# Varying a minibinder against a Eubacteriales lipase

A serine in the glycine-flanked motif typical of lipase active sites marks one end of the binding site on this target, a lipase from Eubacteriales. All structures and binding effects here are computed predictions, with no experimental measurements behind them.

Target sequence: MLPLGEYLAGRGFTVSGARLPGHGTSPSHLRGITYRHWIDSARSALLDLQKNCARVYVAGFSMGGTIALHLAANHDFMGLIVICAPVKIYINFYLMRLLNLLRNFKQEVQQNIKDPAARKNHIAYDSAPPSAGLQLYRLLRAVGPEIPGISMPVLIFQSTGDGIVAPENANFLYNRLAKAAARDLVWLKNSGHMATLDYDREMLFDLINQFVSRDNNHIFKK

Starting binder: MKKRKILKVEKKPNDDGDGSYTIITTYIDEDGEEEIITEDKDGWTVKKKDSDPKTAILLISEYQ

The two are predicted to dock like this:
């Protein structure tokens, strides 16, 4: 997320990244962390920004996108950006896919970067504990029913080559945004799951800049 | 990205009195534009120096 943050700061915005509990340190720090801890961290960051800035946008990537959906359903802000986010629960398929992801986390992440230069420099945990998978499942269950109540403009990005989050999640999300003031879905055709690092990153960043810079009735591809 | 270098680093105790610190790094790029990155246990913030933007973006991800 830092490359997107530096891009937007270069365009004159204030950009904040929330540190999610148990991430960015070691896999053992995820033990004892609940999905509520993730939500509370992101909520606190939103409220702090709103103290000093009249216009706040939220952009979430992957699980961070699911957390951002929760914030959009429970707080007022200018608009929501969702990038390759899990939203749909696939009961029979989800458990097997999640267990494989947790055991092979670094390998699965690396397989989901098409740009070799970005793949070479990416750092990820080797594996994650099963408790983190359970908390993601609980997050999905909590957020799914909240989606229809989201009322701000929503911009959705999904990589067609995403091997971690099934691309139909984006259609599922789009179709459930019943009250959104506007909704747009952009397909990233040259990227895997790690869209902010991959071949489409410049287009992704430009479209986000356009969305946060104006009234966002529509986003046009260039 | 443009090449940039660090102008200064500051370490300030947080107002909470919990012994935690905020790290403030000022960068300058090739054009003389300065950016400030503020970091603590809860996350980071980046903006241009002396800006007062009314628009902010919160970024949320398990991948930093």

The 64-residue binder pairs its fourth and fifth strands with target strands, and its tail reaches that serine, target S62. Each step applies changes to the parent sequence, meaning the best design so far.

## Step 1: T45I+K54D

Consider T45I+K54D: predicted affinity is about level with that of the parent sequence. On the fourth strand, I45 trades threonine's hydrogen bond to target S16 for packing. In the following loop, D54 keeps the backbone hydrogen bonds to target A54 and R55, which may explain why reversing the charge matters little. Neither change is kept.

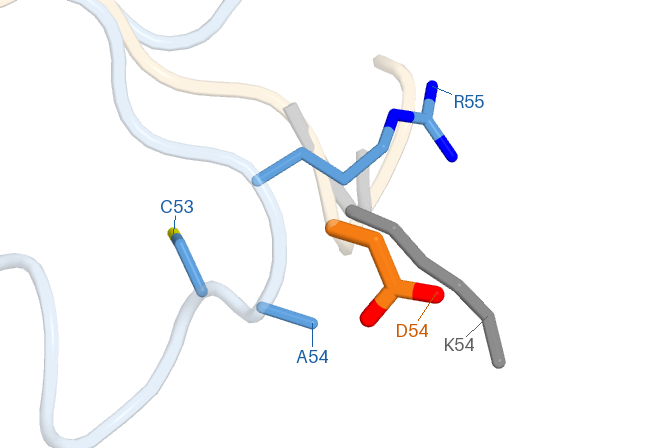
K54D beside target C53, A54 and R55, with the old side chain gray, the new one orange and target residues blue. Each close-up shows one of several predicted models, with close polar atoms joined by dashes; the text counts only contacts that most of the models share.

## Step 2: K48L+A56I

It seems that K48L+A56I is favorable to predicted binding. L48 gives up lysine's hydrogen bond to the target G10 backbone and only grazes that helix. On the fifth strand, I56 meets target T14, L49 and C53, as alanine does, but its larger hydrophobic side chain may fill the space better. The two effects cannot be separated, and both changes enter the parent sequence.

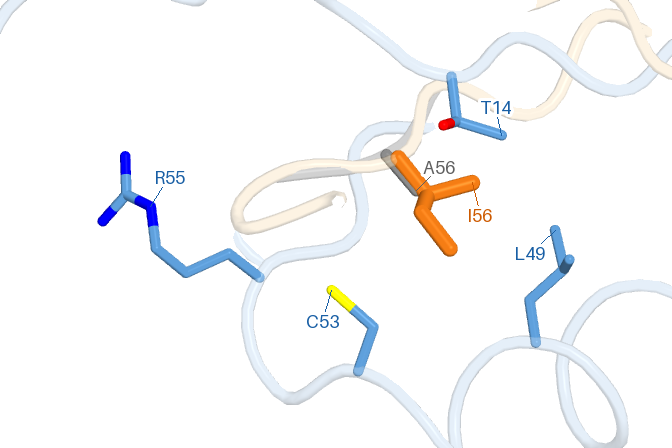
A56I among target T14, L49, C53 and R55.

## Step 3: V46F+K47Y

Modelled binding with V46F+K47Y worsens sharply. Binder V46 rests against target G5 and A9, whereas F46 meets E6 and A9. Y47 touches target T14, as lysine does. A phenyl ring may be too bulky so close to the target helix, although tyrosine could share the blame. Both are dropped.

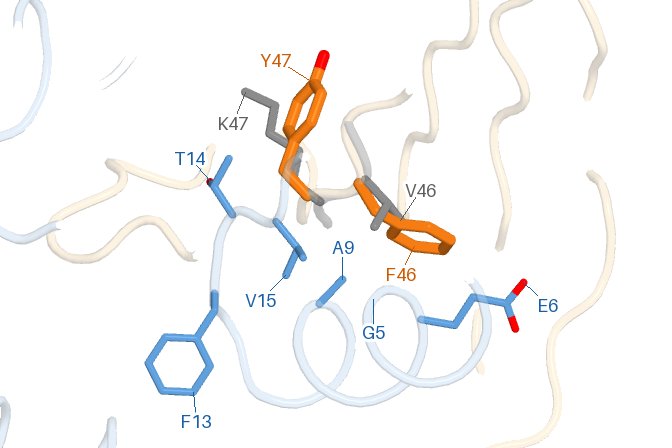
V46F+K47Y near target G5, E6, A9 and T14.

## Step 4: T55H+L59S

After T55H+L59S, the binder is expected to lose affinity. On the fifth strand, H55 loses threonine's hydrogen bond to target R55 and its contact with Y57, but gains a backbone bond to T14. S59 keeps its strand pairing while losing leucine's packing against target L4 and V15. Either loss could matter, and the parent sequence stands.

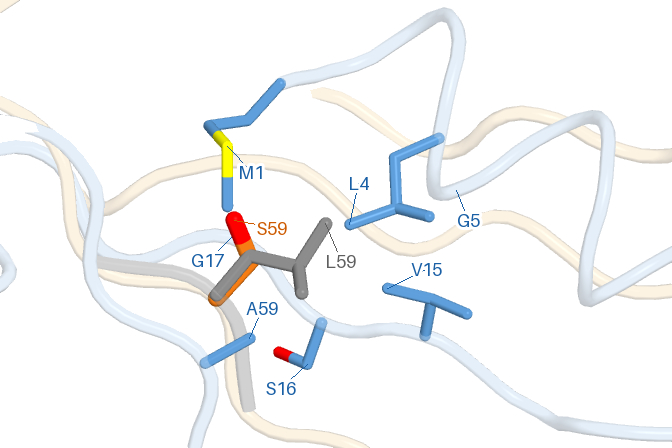
L59S near target M1, L4, V15 and S16.

## Step 5: I56A+Y63D

Consider I56A+Y63D, which lowers predicted affinity. In the binder's tail, Y63 lies against target F61, S62, V109, H193 and M194, while the short, charged aspartate only brushes M194. A56 keeps isoleucine's partners with less bulk. Reduced packing at either position plausibly contributes, and the pair is discarded.

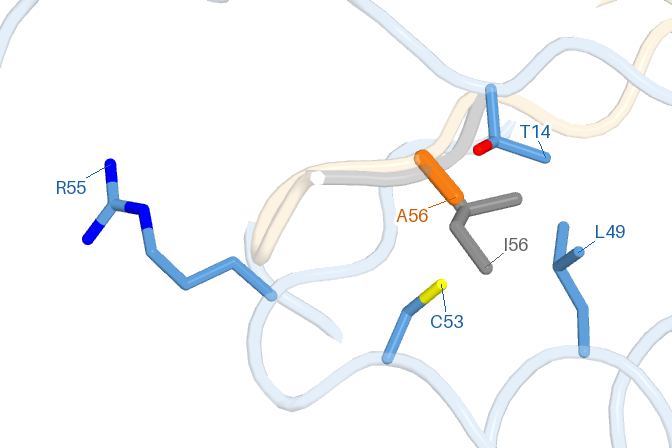
I56A among target T14, L49, C53 and R55.

## Step 6: K54E+L59A

K54E+L59A seems inconsequential for computed binding. Binder position 54 scarcely reaches target C53 and R55 with either charge. Alanine at 59 loses contact with target L4 and V15 but preserves the backbone bonds to S16 and A18, suggesting that leucine's bulk is dispensable. The loss in step 4 may therefore reflect histidine, or serine's polarity. The parent sequence is unchanged.

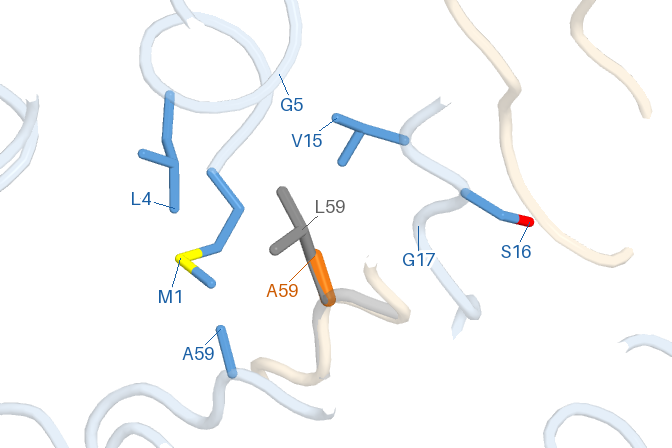
L59A near target M1, L4, V15 and S16.

## Step 7: D42N+P53S

Predicted binding with D42N+P53S holds. Both positions lie in binder loops. Residue 42 bonds to target R19 through its backbone, which asparagine can do as well as aspartate. Residue 53 only skims the surface around target T14, whether proline or serine. Neither change is carried forward.

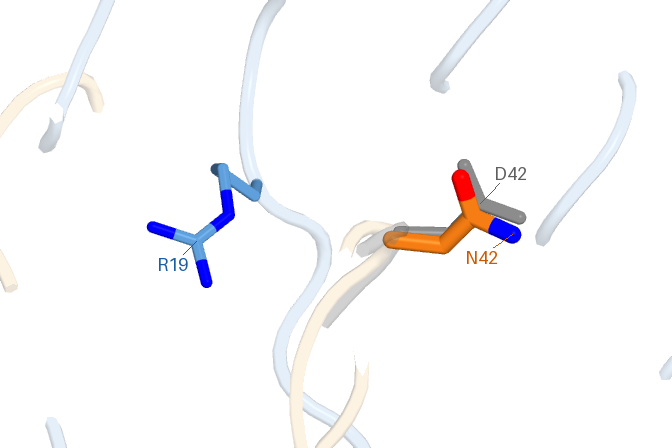
D42N beside target R19.

## Step 8: L48D+E62R

After L48D+E62R, the binder shows a large predicted loss in affinity. Binder E62 hydrogen-bonds to target S62 and the backbone of M63 and G64, at the start of a helix, where a negative charge is generally welcome. Arginine abandons those bonds for a hydrogen bond to target H23 and a salt bridge with D126, apparently a poor exchange. D48 makes only faint contact with target A9 but may also contribute. Both are rejected.

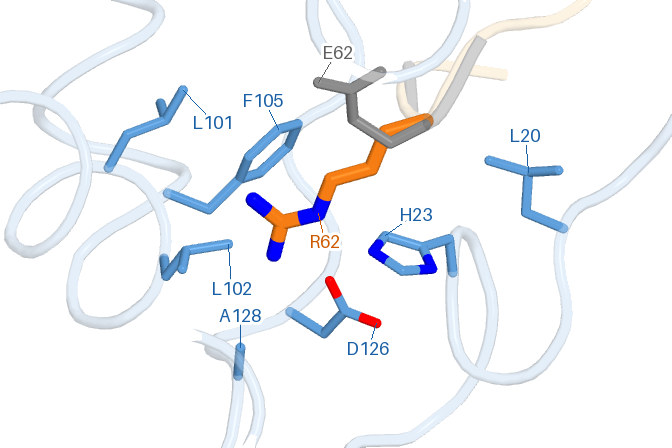
E62R near target L20, H23, F105 and D126.

## Step 9: I56A+E62L

Consider I56A+E62L: relative to the parent sequence, computed affinity falls. L62 packs against target L20 and M63 and makes a backbone bond to H23, but it cannot reproduce glutamate's side-chain hydrogen bonds. A56 again offers less surface to target L49 and C53. Either could account for the decline, and neither is kept.

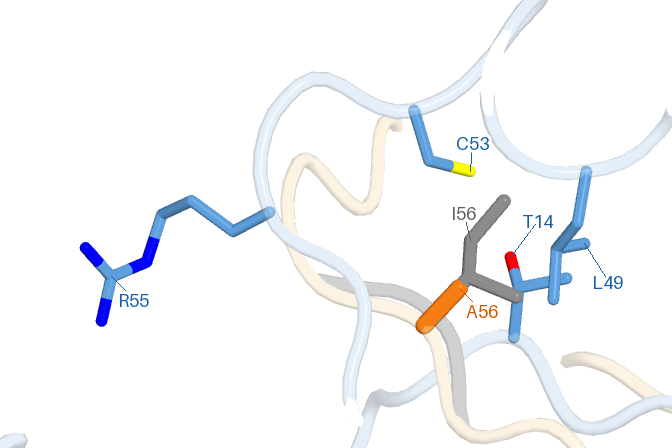
I56A beside target T14, L49, C53 and R55.

## Step 10: W44T+L59M

It seems that W44T+L59M is unfavorable to modelled binding. On the fourth strand, W44 spreads across target M1, L2, G5 and V15 through G17, whereas threonine retains only the backbone bond to G17. M59 keeps leucine's partners and adds target G5, so removal of the broad indole ring is the likelier cause. The parent sequence stands.

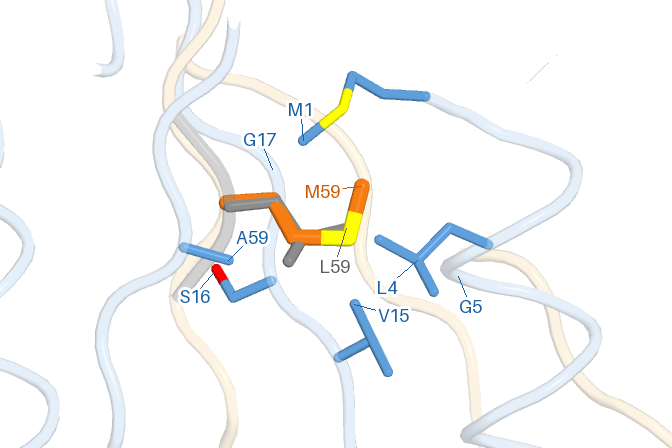
L59M near target M1, L4, G5 and V15.

## Step 11: E35L+L59A

Predicted binding with E35L+L59A improves. On the third strand, binder E35 sits close to the like charge of target E6. Leucine removes that repulsion and packs against target A9. Alanine at 59 again sheds contact with target L4 and V15 while staying paired. Since L59A is part of a neutral pair in step 6, E35L probably supplies the gain. Both join the parent sequence.

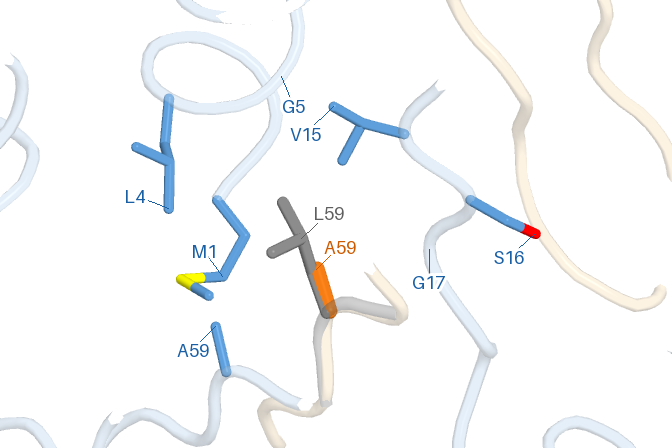
L59A beside target M1, L4, V15 and S16.

## Step 12: T55W+I57M

After T55W+I57M, a loss in affinity is expected. W55 reaches target M78 and gains a backbone bond to T14, but forfeits threonine's hydrogen bond to R55, as histidine does. M57 exchanges contact with target F13 for target Y57 and A59. Both changes remove beta-branched residues, which generally favor strands, so the fifth strand may also be less settled. Neither is retained.

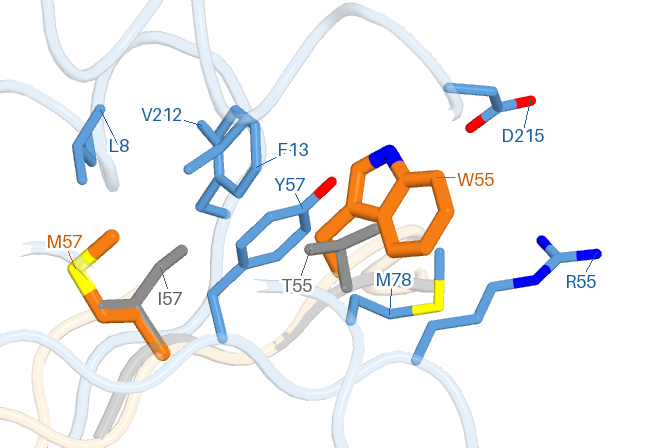
T55W+I57M among target L8, F13, R55, Y57 and M78.

## Step 13: I37K+S61W

Consider I37K+S61W, for which predicted affinity is lowered. On the third strand, K37 keeps contact with target L2 but loses isoleucine's packing against E6. Binder W61 adds contacts with target M1, G17 and A18 while surrendering serine's hydrogen bond to the target F61 backbone. The extra surface may not repay that bond or the crowding from a large ring. Both are dropped.

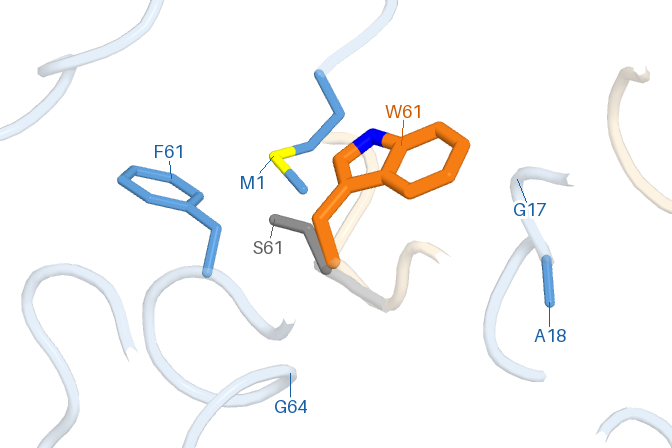
S61W near target M1, G17, A18 and F61.

## Step 14: I37F+K47H

Placed in the parent sequence, I37F+K47H appears to make little difference to computed binding. F37 touches target L2 and loses E6, just as lysine does, hinting that this lost contact alone does not explain step 13. H47 takes over lysine's contact with target T14. The parent sequence stays as it is.

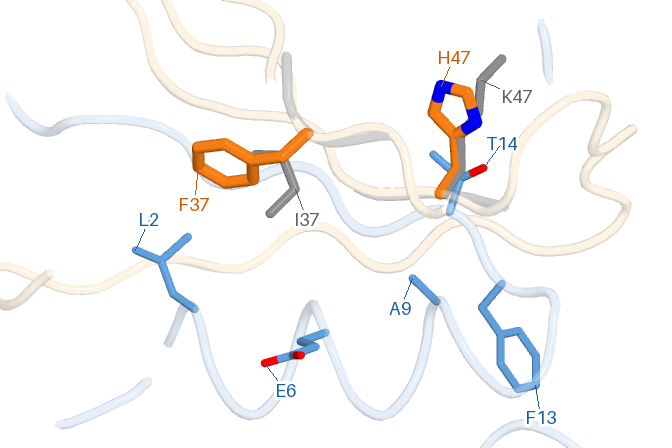
I37F+K47H near target L2, E6, A9 and T14.

## Step 15: A59S+I60K

Modelled binding with A59S+I60K worsens greatly. Binder I60 occupies a nonpolar pocket lined by target L20, V58, G64, I67 and A68, and pairs with the backbone of target A59 and F61. Lysine loses all of this and touches only target A18, probably because its charge is costly to bury. S59 keeps alanine's contacts, making I60K the stronger suspect. Neither is kept.

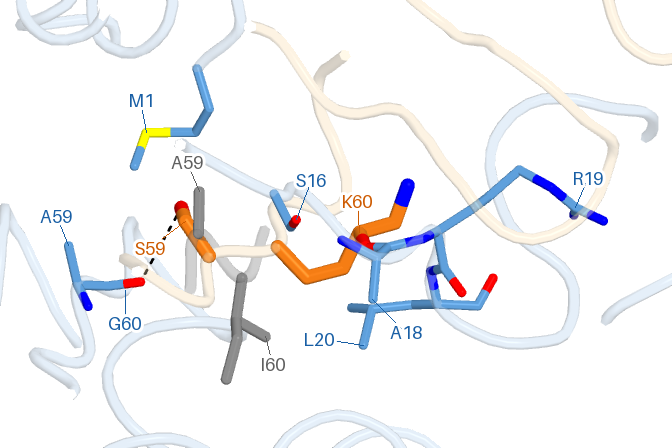
A59S+I60K near target M1, S16, A18, L20 and A59.

## The design with E35L+K48L+A56I+L59A

The best design overall is that of step 11, which also carries the changes from step 2. It is predicted to bind far better than the starting binder, and its interface is modelled with confidence.

Final binder: MKKRKILKVEKKPNDDGDGSYTIITTYIDEDGEELIITEDKDGWTVKLKDSDPKTIILAISEYQ

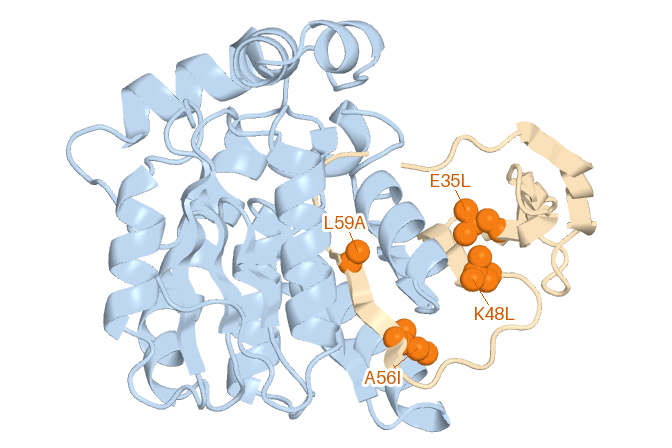
The whole final complex, with the target pale blue, the binder pale orange and the side chains that differ from the start as orange spheres.

## What this target wants from a binder

The predictions favor a fifth strand that pairs with target backbone on both sides, along T14 to A18 and R55 to F61. On the binder, that strand does best with hydrogen-bonding T55 and branched hydrophobic I56, I57 and I60. Binder L58 also packs there but is untested, and position 59 can be as small as alanine.

In the binder's tail, the predictions favor a small polar residue at 61, glutamate at 62 beside target S62, and an aromatic ring at 63. Facing the target's first helix, they favor a broad aromatic at 44, a compact residue at 46, and leucine at 35 and perhaps 48. Binder positions 42, 45, 53 and 54 appear tolerant.

Because the changes come in pairs, these individual preferences are inferences. They argue against positive charge at binder positions 60 and 62, an acid near target E6, bulky rings at binder positions 46, 55 and 61, and trimming binder W44 or Y63.